The target is a type II toxin-antitoxin system RelE/ParE family toxin from Asticcacaulis.

Target sequence: MSAVKFSLSRQAEHDIREIEDYSAHRGSDKKAADYVRGLFAAFEKLAQRPGIGRARPDIPPPYLVYTVGSHLIIYRYNPKLECVEILNVLHPAMDIEKRLSEAIKEVHKGDADGTR

Starting nanobody, numbered sequentially along the chain: QVQLVESGGGSVQAGGSLRLSCAASGSTFSLNAMAWFRQAPGKGREGVAVIRSGTYYADAVKGRFTISQDNAKNTLYLQMNSLKPEDTAMYYCAATTNVFGEGIAFRDYVYQYWGQGTQVTVSS

Modelled complex:
């Protein structure tokens, strides 16, 4: 089988760095890194099985949600690129609609730029 | 799917140079990024240099180390000049197919494939 393929949006990378920083301040650098490794293992699982997430009324199609630890992974499958696009990694207490709106704008802006 | 094998490590006096090589085999066309990491005794594994759309370096090695690759041979290199005792570490080649930006490119958790490492020892 080909290698697992996923891509992180700019906002998802920001989310991950915030999670790592928060976890390090509350515990240790090692615990923070271990938690983030769990998120990356989930990203790879989603890349292999894109359909295991669930739709939610507050999440616009075609995005799905998959829960890992205390966080929600918001993602979609891109059939043209045959990869899973990770949009955000959010805590349920966050304003999910606002965060997704901002992340979706960034993705469309980056797509139009053509600098990949 | 991808195998990575490092070579070129050894012992050198401070101020010296070494060139590390990493041979990549398997499904190498799908790789998005390659990197060098290092781990000193009793310390965590840290990113040293990354190559993808461009080259990026940890502050501690800027101006002294150069990452490059030879796509014809599927080989990644690390030229290490002006070596210091604090550069002593096991050096690892790493690679991934996944897509990400520079902000997390130096974190080990973004890389899928790893070599066994090659030891670099810099004596004062």
């Amino acid at each position: 089988m080909s290698a697992v393929k996923f891509s992180l949006s700019r906002q998802a990378e920001h989310d991950i760095r915030e999670i790592e920083d928060y976890s390090a301040h509350r515990g240790s650098d090692k615990k923070a890194a271990d938690y983030v490794r769990g998120l990356f293992a989930a990203f790879e699982k989603l890349a292999q099985r894109p359909g295991i997430g669930r739709a939610r009324p507050d999440i616009p199609p075609p995005y799905l949600v998959y829960t890992v630890g205390s966080h929600l992974i918001i993602y979609r499958y891109n059939p043209k690129l045959e990869c899973v696009e990770i949009l955000n990694v959010l805590h349920p207490a966050m304003d999910i609609e606002k965060r997704l709106s901002e992340a979706i704008k960034e993705v469309h802006k980056g797509d139009a730029d053509g600098t990949r | 799917q991808v195998q990575l094998v490092e070579s070129g490590g050894g012992s050198v006096q401070a101020g010296g140079s070494l060139r590390l090589s990493c041979a990549a085999s398997g499904s190498t066309f799908s790789l998005n990024a390659m990197a060098w990491f290092r781990q000193a005794p009793g310390k965590g594994r840290e990113g040293v240099a990354v190559i993808r759309s461009g080259t990026y370096y940890a502050d501690a090695v800027k101006g002294r180390f150069t990452i490059s690759q030879d796509n014809a041979k599927n080989t990644l290199y690390l030229q290490m000049n002006s070596l210091k005792p604090e550069d002593t570490a096991m050096y690892y080649c790493a690679a991934t197919t996944n897509v990400f930006g520079e902000g997390i490119a130096f974190r080990d958790y973004v890389y899928q494939y790893w070599g066994q490492g090659t030891q670099v020892t810099v004596s004062s």

All structures and binding outcomes here are predictions, with no experimental measurements behind them.

The first mutant combines Thr97Asp, Asp108Gln and Tyr109His in the nanobody's CDR3 and is predicted to diminish binding greatly. Asp97 gains contact with target Lys5, but neutral Gln108 loses the salt bridge to target Arg37. His109 keeps the tyrosine's contact with target Phe40 and adds Arg37, while giving up Val36 and the hydrogen bond to Glu20. Either loss could be responsible, and the starting design remains the running best.

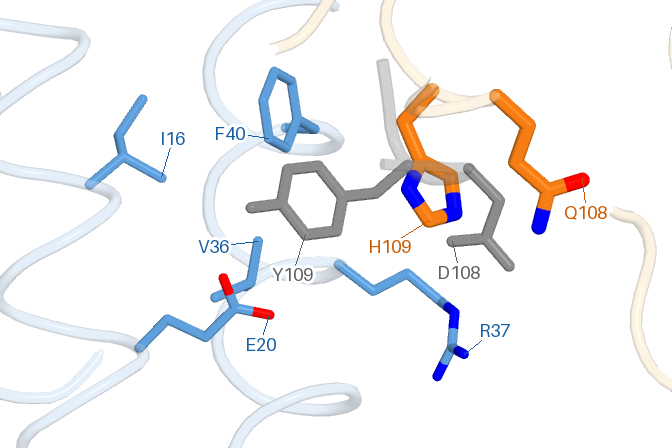
Tyr109His and Asp108Gln beside target Glu20, Val36, Arg37 and Phe40, with old side chains in gray, new ones in orange and target residues in blue. These views use one predicted model apiece and draw its polar contacts as dashes; the text follows the consensus of the predictions, so the two can differ.

Tyr113Thr, also in CDR3, is predicted to be tolerated, with no appreciable change in binding. Neither side chain makes lasting contact with the target, so the ring appears dispensable. With no gain, the substitution is not kept.

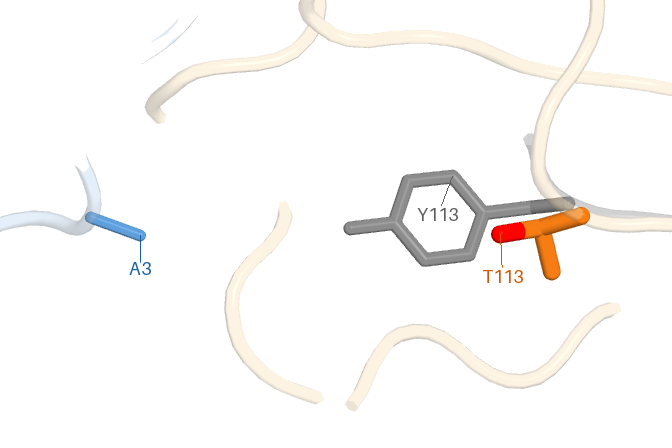
Tyr113Thr, shown with target Ala3.

With Gly101Leu, Tyr109Trp and Tyr113Thr together, predicted affinity decreases sharply. Leu101 rests against target Arg10 and Glu13 but lacks the glycine's backbone hydrogen bond to Glu13. Trp109 covers the tyrosine's patch and reaches target Ile16, yet no longer hydrogen-bonds to Glu20. Since Tyr113Thr was neutral alone, the other two are the likelier causes: extra packing may not repay the lost hydrogen bonds.

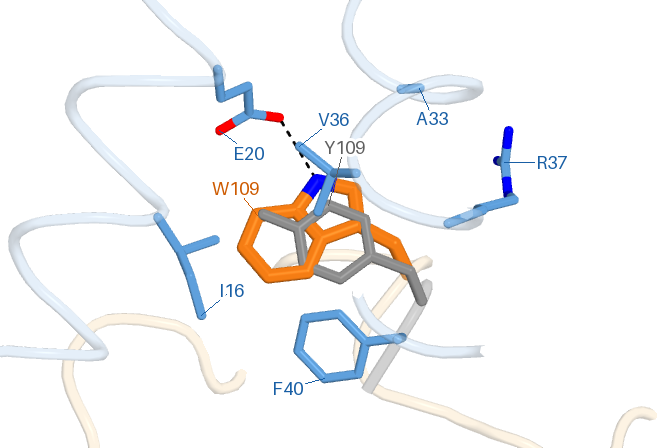
Tyr109Trp among target Ile16, Glu20, Val36, Arg37 and Phe40.

Val110His is predicted to be severely damaging. Both the old and the new CDR3 residue lie against target Phe40, so the contacts do not explain the drop. One possibility is that a larger, more polar ring fits poorly beside that phenylalanine.

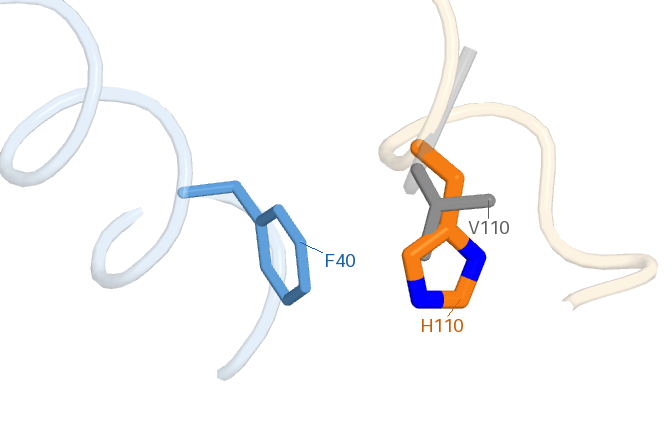
Val110His next to target Phe40.

Asp108Glu leaves predicted affinity essentially unchanged. Glutamate preserves the salt bridge to target Arg37, and nanobody Arg107 gains some packing against target Glu20. The site seems to accept either length of acidic side chain. The starting design is still the running best.

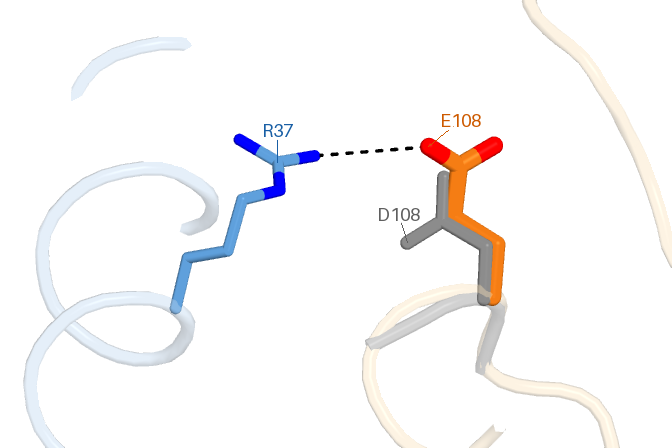
Asp108Glu with target Arg37.

The mutant carrying Ser30Asp, Gly101Val and Tyr109Gly is predicted to impair binding. Position 30, in CDR1, has no stable target contact in either form, and Val101 keeps the backbone hydrogen bond to target Glu13 while adding packing there. Gly109 gives up the tyrosine's hydrogen bond and broad contact with the target's Glu20, Val36 and Phe40, only grazing Phe6 and Phe40. Nanobody Ile104 and Arg107 now touch Phe40, but the missing ring is a plausible cause of the decline.

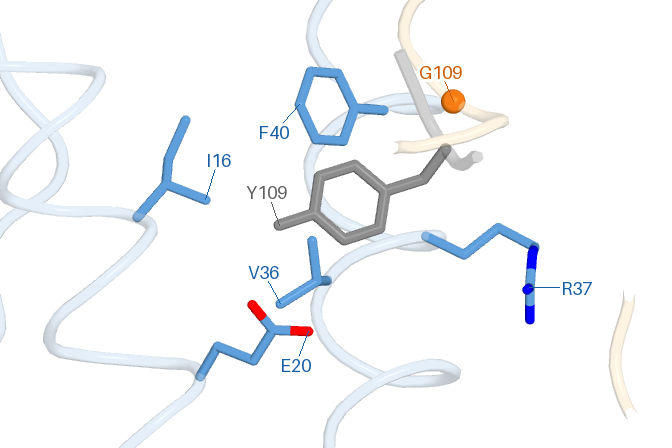
Tyr109Gly opposite target Glu20, Val36 and Phe40.

Asn98Leu, in CDR3, is predicted to diminish binding. Leucine contacts the target's Phe6, Leu8 and Phe40, a seemingly good hydrophobic match, but its side chain cannot make the asparagine's hydrogen bond to the Phe6 backbone. Neighboring Val99 also loses its backbone hydrogen bonds to target Phe6 and Leu8 and its packing on Ser7. This suggests that Asn98 helps align the loop along the target's strand.

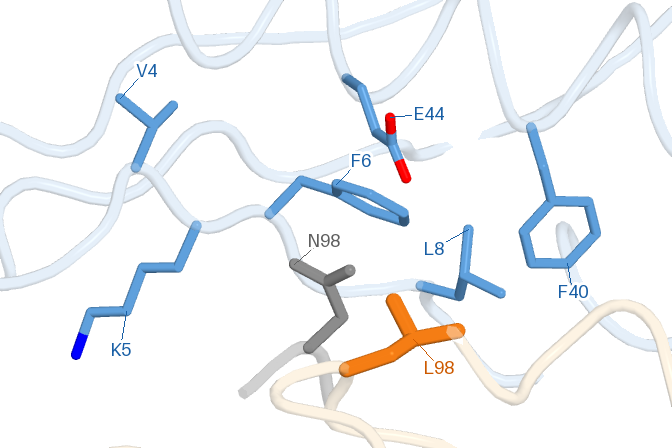
Asn98Leu near target Phe6, Leu8, Phe40 and Glu44.

Gly103Leu is predicted to boost binding. The CDR3 glycine only brushes target Glu13 and Arg17, whereas leucine settles against Glu13, His14 and Arg17 on the same helix. Even charged residues have hydrocarbon stems that a nonpolar side chain can cover, and filling this space probably accounts for the gain. This mutant becomes the running best.

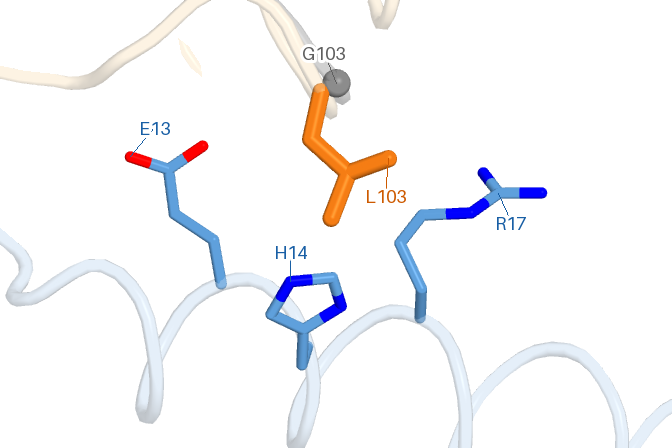
Gly103Leu alongside target Glu13, His14 and Arg17.

On that background, Phe100Gly, Arg107Lys and Tyr109Lys are together predicted to impair binding severely. The mutant cannot be placed on the target with confidence, so its contacts are unknown. In the running best, Phe100 lightly touches target Leu8 and Glu13, Arg107 forms a salt bridge with target Glu20, and Tyr109 lies on the Val36 and Phe40 patch. Removing two rings and putting a charge on that patch could be costly, though no single substitution can be blamed.

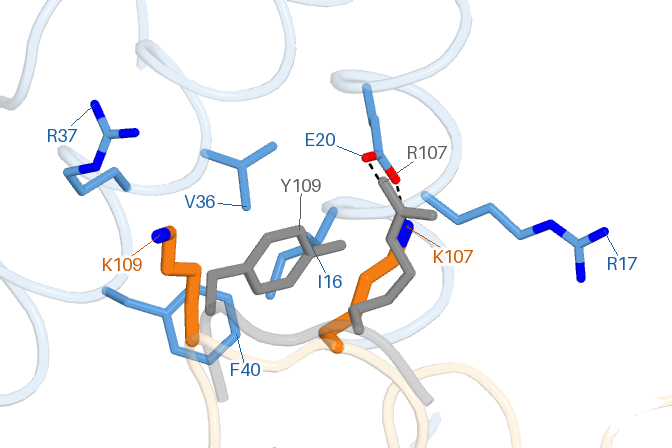
Tyr109Lys and Arg107Lys, shown with target Arg17, Glu20, Val36 and Phe40.

Predicted affinity decreases with Asp108Thr. Threonine still hydrogen-bonds to target Arg37, but the salt bridge is gone, as is a hydrogen bond that nanobody Asn98 makes to target Glu44 in the running best. Given that glutamate was tolerated here, the negative charge appears to matter more than the exact shape.

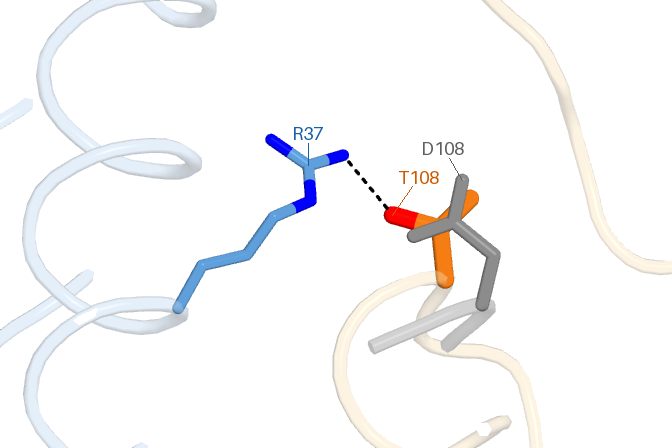
Asp108Thr with target Arg37.

Leu103His is predicted to be damaging. Histidine makes only glancing contact with target Glu13 and Arg17 and loses the leucine's packing on His14. Its flat, rigid ring apparently fails to follow the helix surface, so size alone is not enough. Leucine stays.

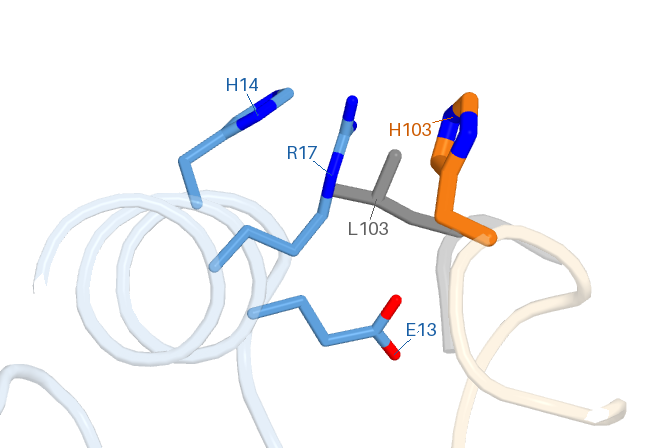
Leu103His beside target Glu13, His14 and Arg17.

Arg107Tyr is predicted to diminish binding. Tyrosine removes a positive charge from near target Arg17 and lies against Arg17, Glu20 and Val36, but it replaces the Glu20 salt bridge with a hydrogen bond. Nearby contacts rearrange: nanobody Leu103 and Ile104 stop packing on Arg17, and Asp108 loses its salt bridge to target Arg37. The two lost ion pairs probably outweigh the new contacts.

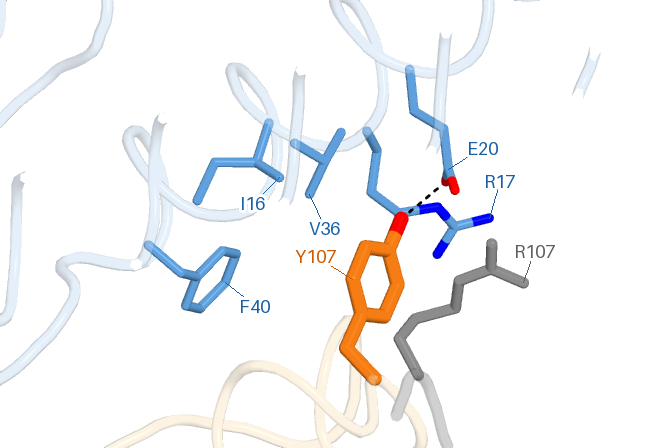
Arg107Tyr among target Arg17, Glu20 and Val36.

Val110Ala is predicted to improve binding. Alanine itself has little contact with target Phe40, and nanobody Leu103 loses its packing on Arg17. However, nanobody Ile104 gains target Ile16 and Phe40, and Phe100 gains target Leu8. A smaller residue may let the rest of the loop settle closer, which also fits the poor result with histidine. Ala110 joins Leu103 in the running best.

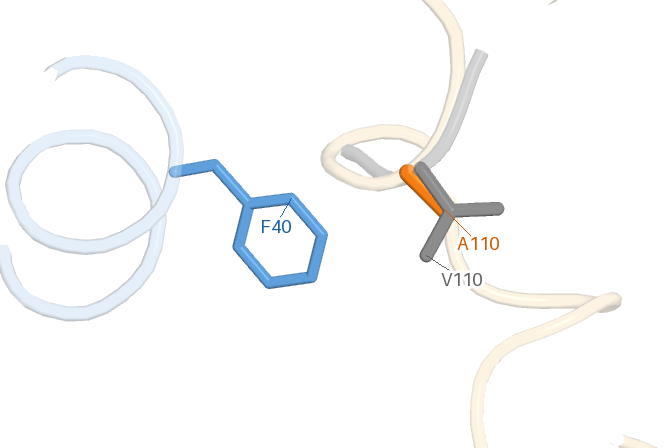
Val110Ala next to target Phe40.

Combining Ser30Thr, Thr55Pro and Asn98Phe is predicted to impair binding. Positions 30 in CDR1 and 55 in CDR2 have no stable target contact before or after. Phe98 touches the target's Phe6, Phe40 and Glu44 but forfeits the hydrogen bonds to the Phe6 backbone and Glu44. Nanobody Phe100 and Ile104 also lose target Leu8 and Ile16, respectively. The pattern resembles Asn98Leu, although an indirect effect of the other substitutions cannot be excluded.

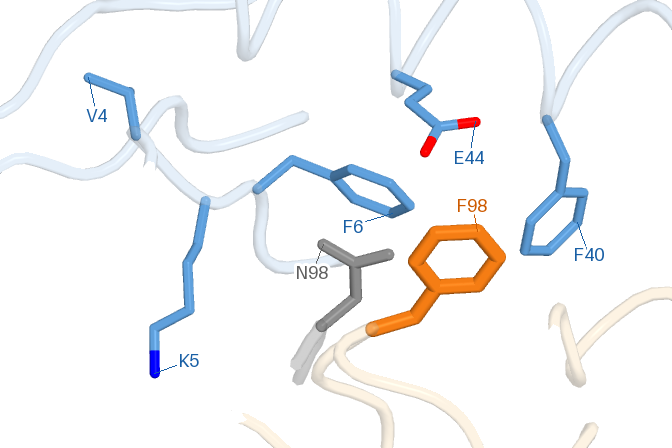
Asn98Phe near target Phe6, Phe40 and Glu44.

The CDR3 trio Thr96Ser, Thr97Ser and Ala105Met is predicted to be advantageous. Positions 96 and 105 make no lasting target contact in either form, and position 97 still just skims target Lys5. Nanobody Phe100 even loses its packing on target Leu8, and Ile104 its packing on Ile16. The contacts do not account for the gain, which might come from the loop's own shape or flexibility. All three are carried into the running best, with no way to credit one alone.

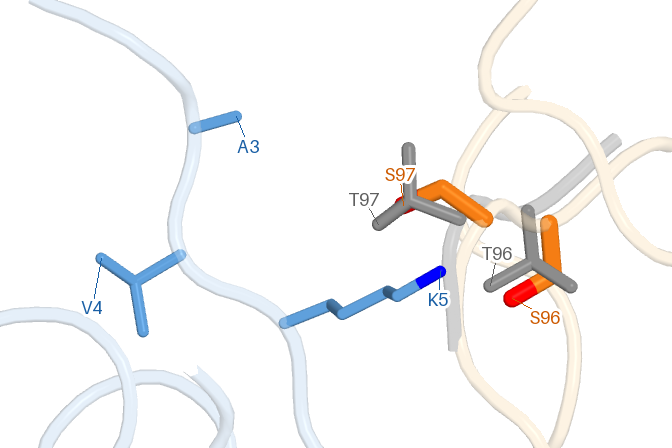
Thr97Ser and Thr96Ser, shown with target Ala3, Val4 and Lys5.

Ile104Leu is predicted to be tolerated, with binding about level. Leucine retains the CDR3 isoleucine's contacts with target Glu13 and Arg17 and trades Leu8 and Phe40 for Ile16. The two similarly sized hydrophobic residues seem to serve equally well, and isoleucine is retained.

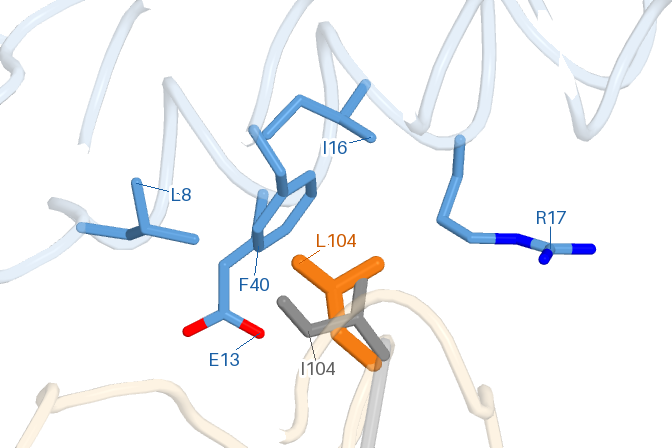
Ile104Leu among target Leu8, Glu13, Ile16, Arg17 and Phe40.

With Tyr109Asp, predicted affinity decreases steeply, and no reliable bound arrangement emerges. The tyrosine spans the target's Ile16, Glu20, Val36 and Phe40 and hydrogen-bonds to Glu20. Aspartate would leave the hydrophobic patch uncovered and bring a negative charge toward that glutamate. As a lone substitution, it supports the idea that replacing Tyr109 contributed to the declines in the earlier combinations.

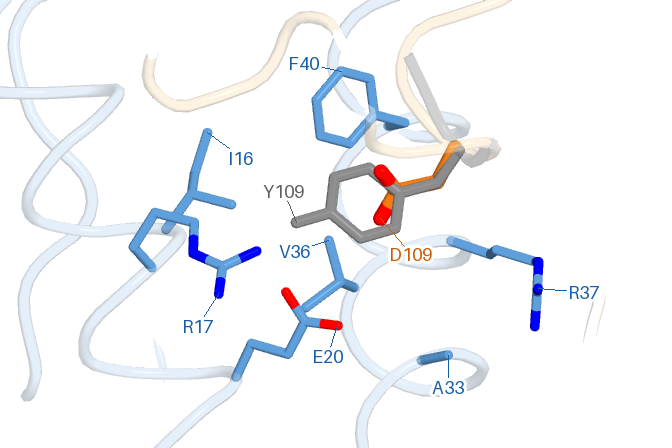
Tyr109Asp laid onto the earlier design's pose, with target Ile16, Glu20, Val36 and Phe40.

Leu103Glu makes little difference to predicted affinity. Like the leucine in the running best, glutamate packs against target His14 and forms a backbone hydrogen bond to Glu13. The position's packing on Glu13 is lost, as is that of nanobody Ile104 on target Leu8. Reaching His14, which glycine and histidine did not, may matter more than being strictly nonpolar. Leucine is kept.

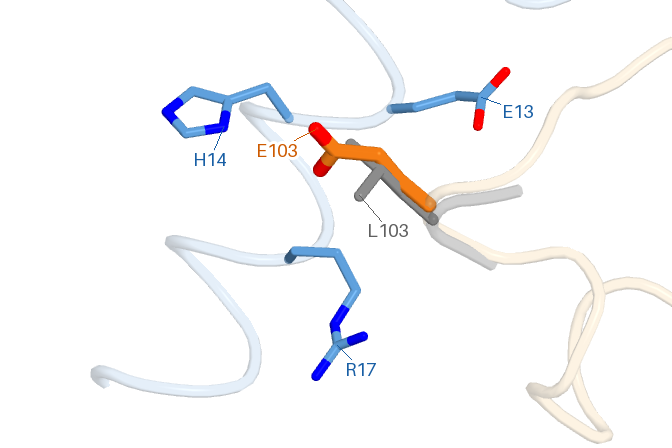
Leu103Glu beside target Glu13, His14 and Arg17.

Gly101Glu is predicted to diminish binding. The backbone hydrogen bond to target Glu13 survives, but nanobody Ile104 loses contact with target Leu8. That loss also occurred with the tolerated Leu103Glu, so it is a weak explanation. A new negative charge near Glu13, or the loss of glycine's backbone freedom, may be the cause.

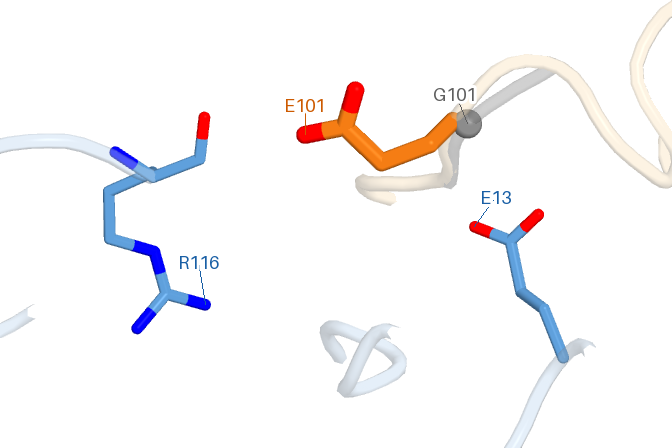
Gly101Glu with target Glu13 and Arg116.

The best design overall carries Thr96Ser, Thr97Ser, Gly103Leu, Ala105Met and Val110Ala. It is predicted to bind far better than the starting nanobody, and its interface is modelled with confidence.

Final sequence: QVQLVESGGGSVQAGGSLRLSCAASGSTFSLNAMAWFRQAPGKGREGVAVIRSGTYYADAVKGRFTISQDNAKNTLYLQMNSLKPEDTAMYYCAASSNVFGELIMFRDYAYQYWGQGTQVTVSS

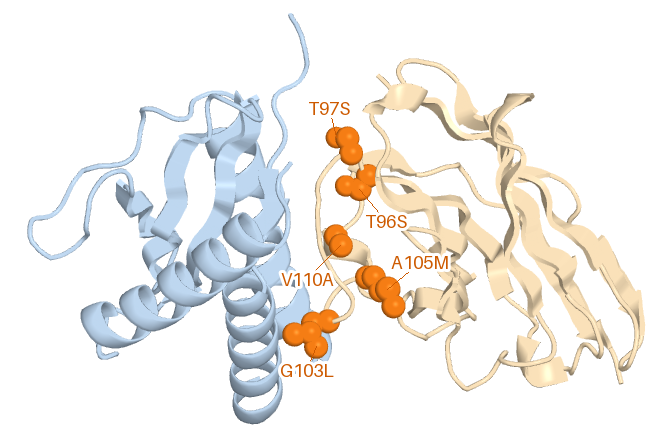
The final complex, with the target in pale blue, the nanobody in pale orange and the side chains that differ from the start as orange spheres.

Against this target, the predictions favor a CDR3 that pairs with one strand and covers the adjoining helices. At the strand, they favor polar Asn98, which hydrogen-bonds to the target's Phe6 backbone and Glu44, and Val99, whose backbone pairs with target Phe6 and Leu8. Along the helix bearing target Glu13, His14 and Arg17, they favor glycine at 101, a side chain that reaches His14 at 103 (leucine or glutamate), and isoleucine or leucine at 104.

Tyr109 appears central, offering a ring for the target's Ile16, Val36 and Phe40 and a hydroxyl for Glu20. Beside it, the predictions favor Arg107 opposite target Glu20, an acidic residue at 108 opposite target Arg37, and a small residue at 110. Nanobody Gln112 adds a hydrogen bond to target Glu44 but was never varied, and Ser96, Ser97 and Met105 are favored only as a set. The changes to avoid, by these predictions, are acidic residues at 101 or 109, histidine at 103 or 110, and trading the hydrogen bonds of Asn98 or the salt bridges of 107 and 108 for packing or neutral contacts.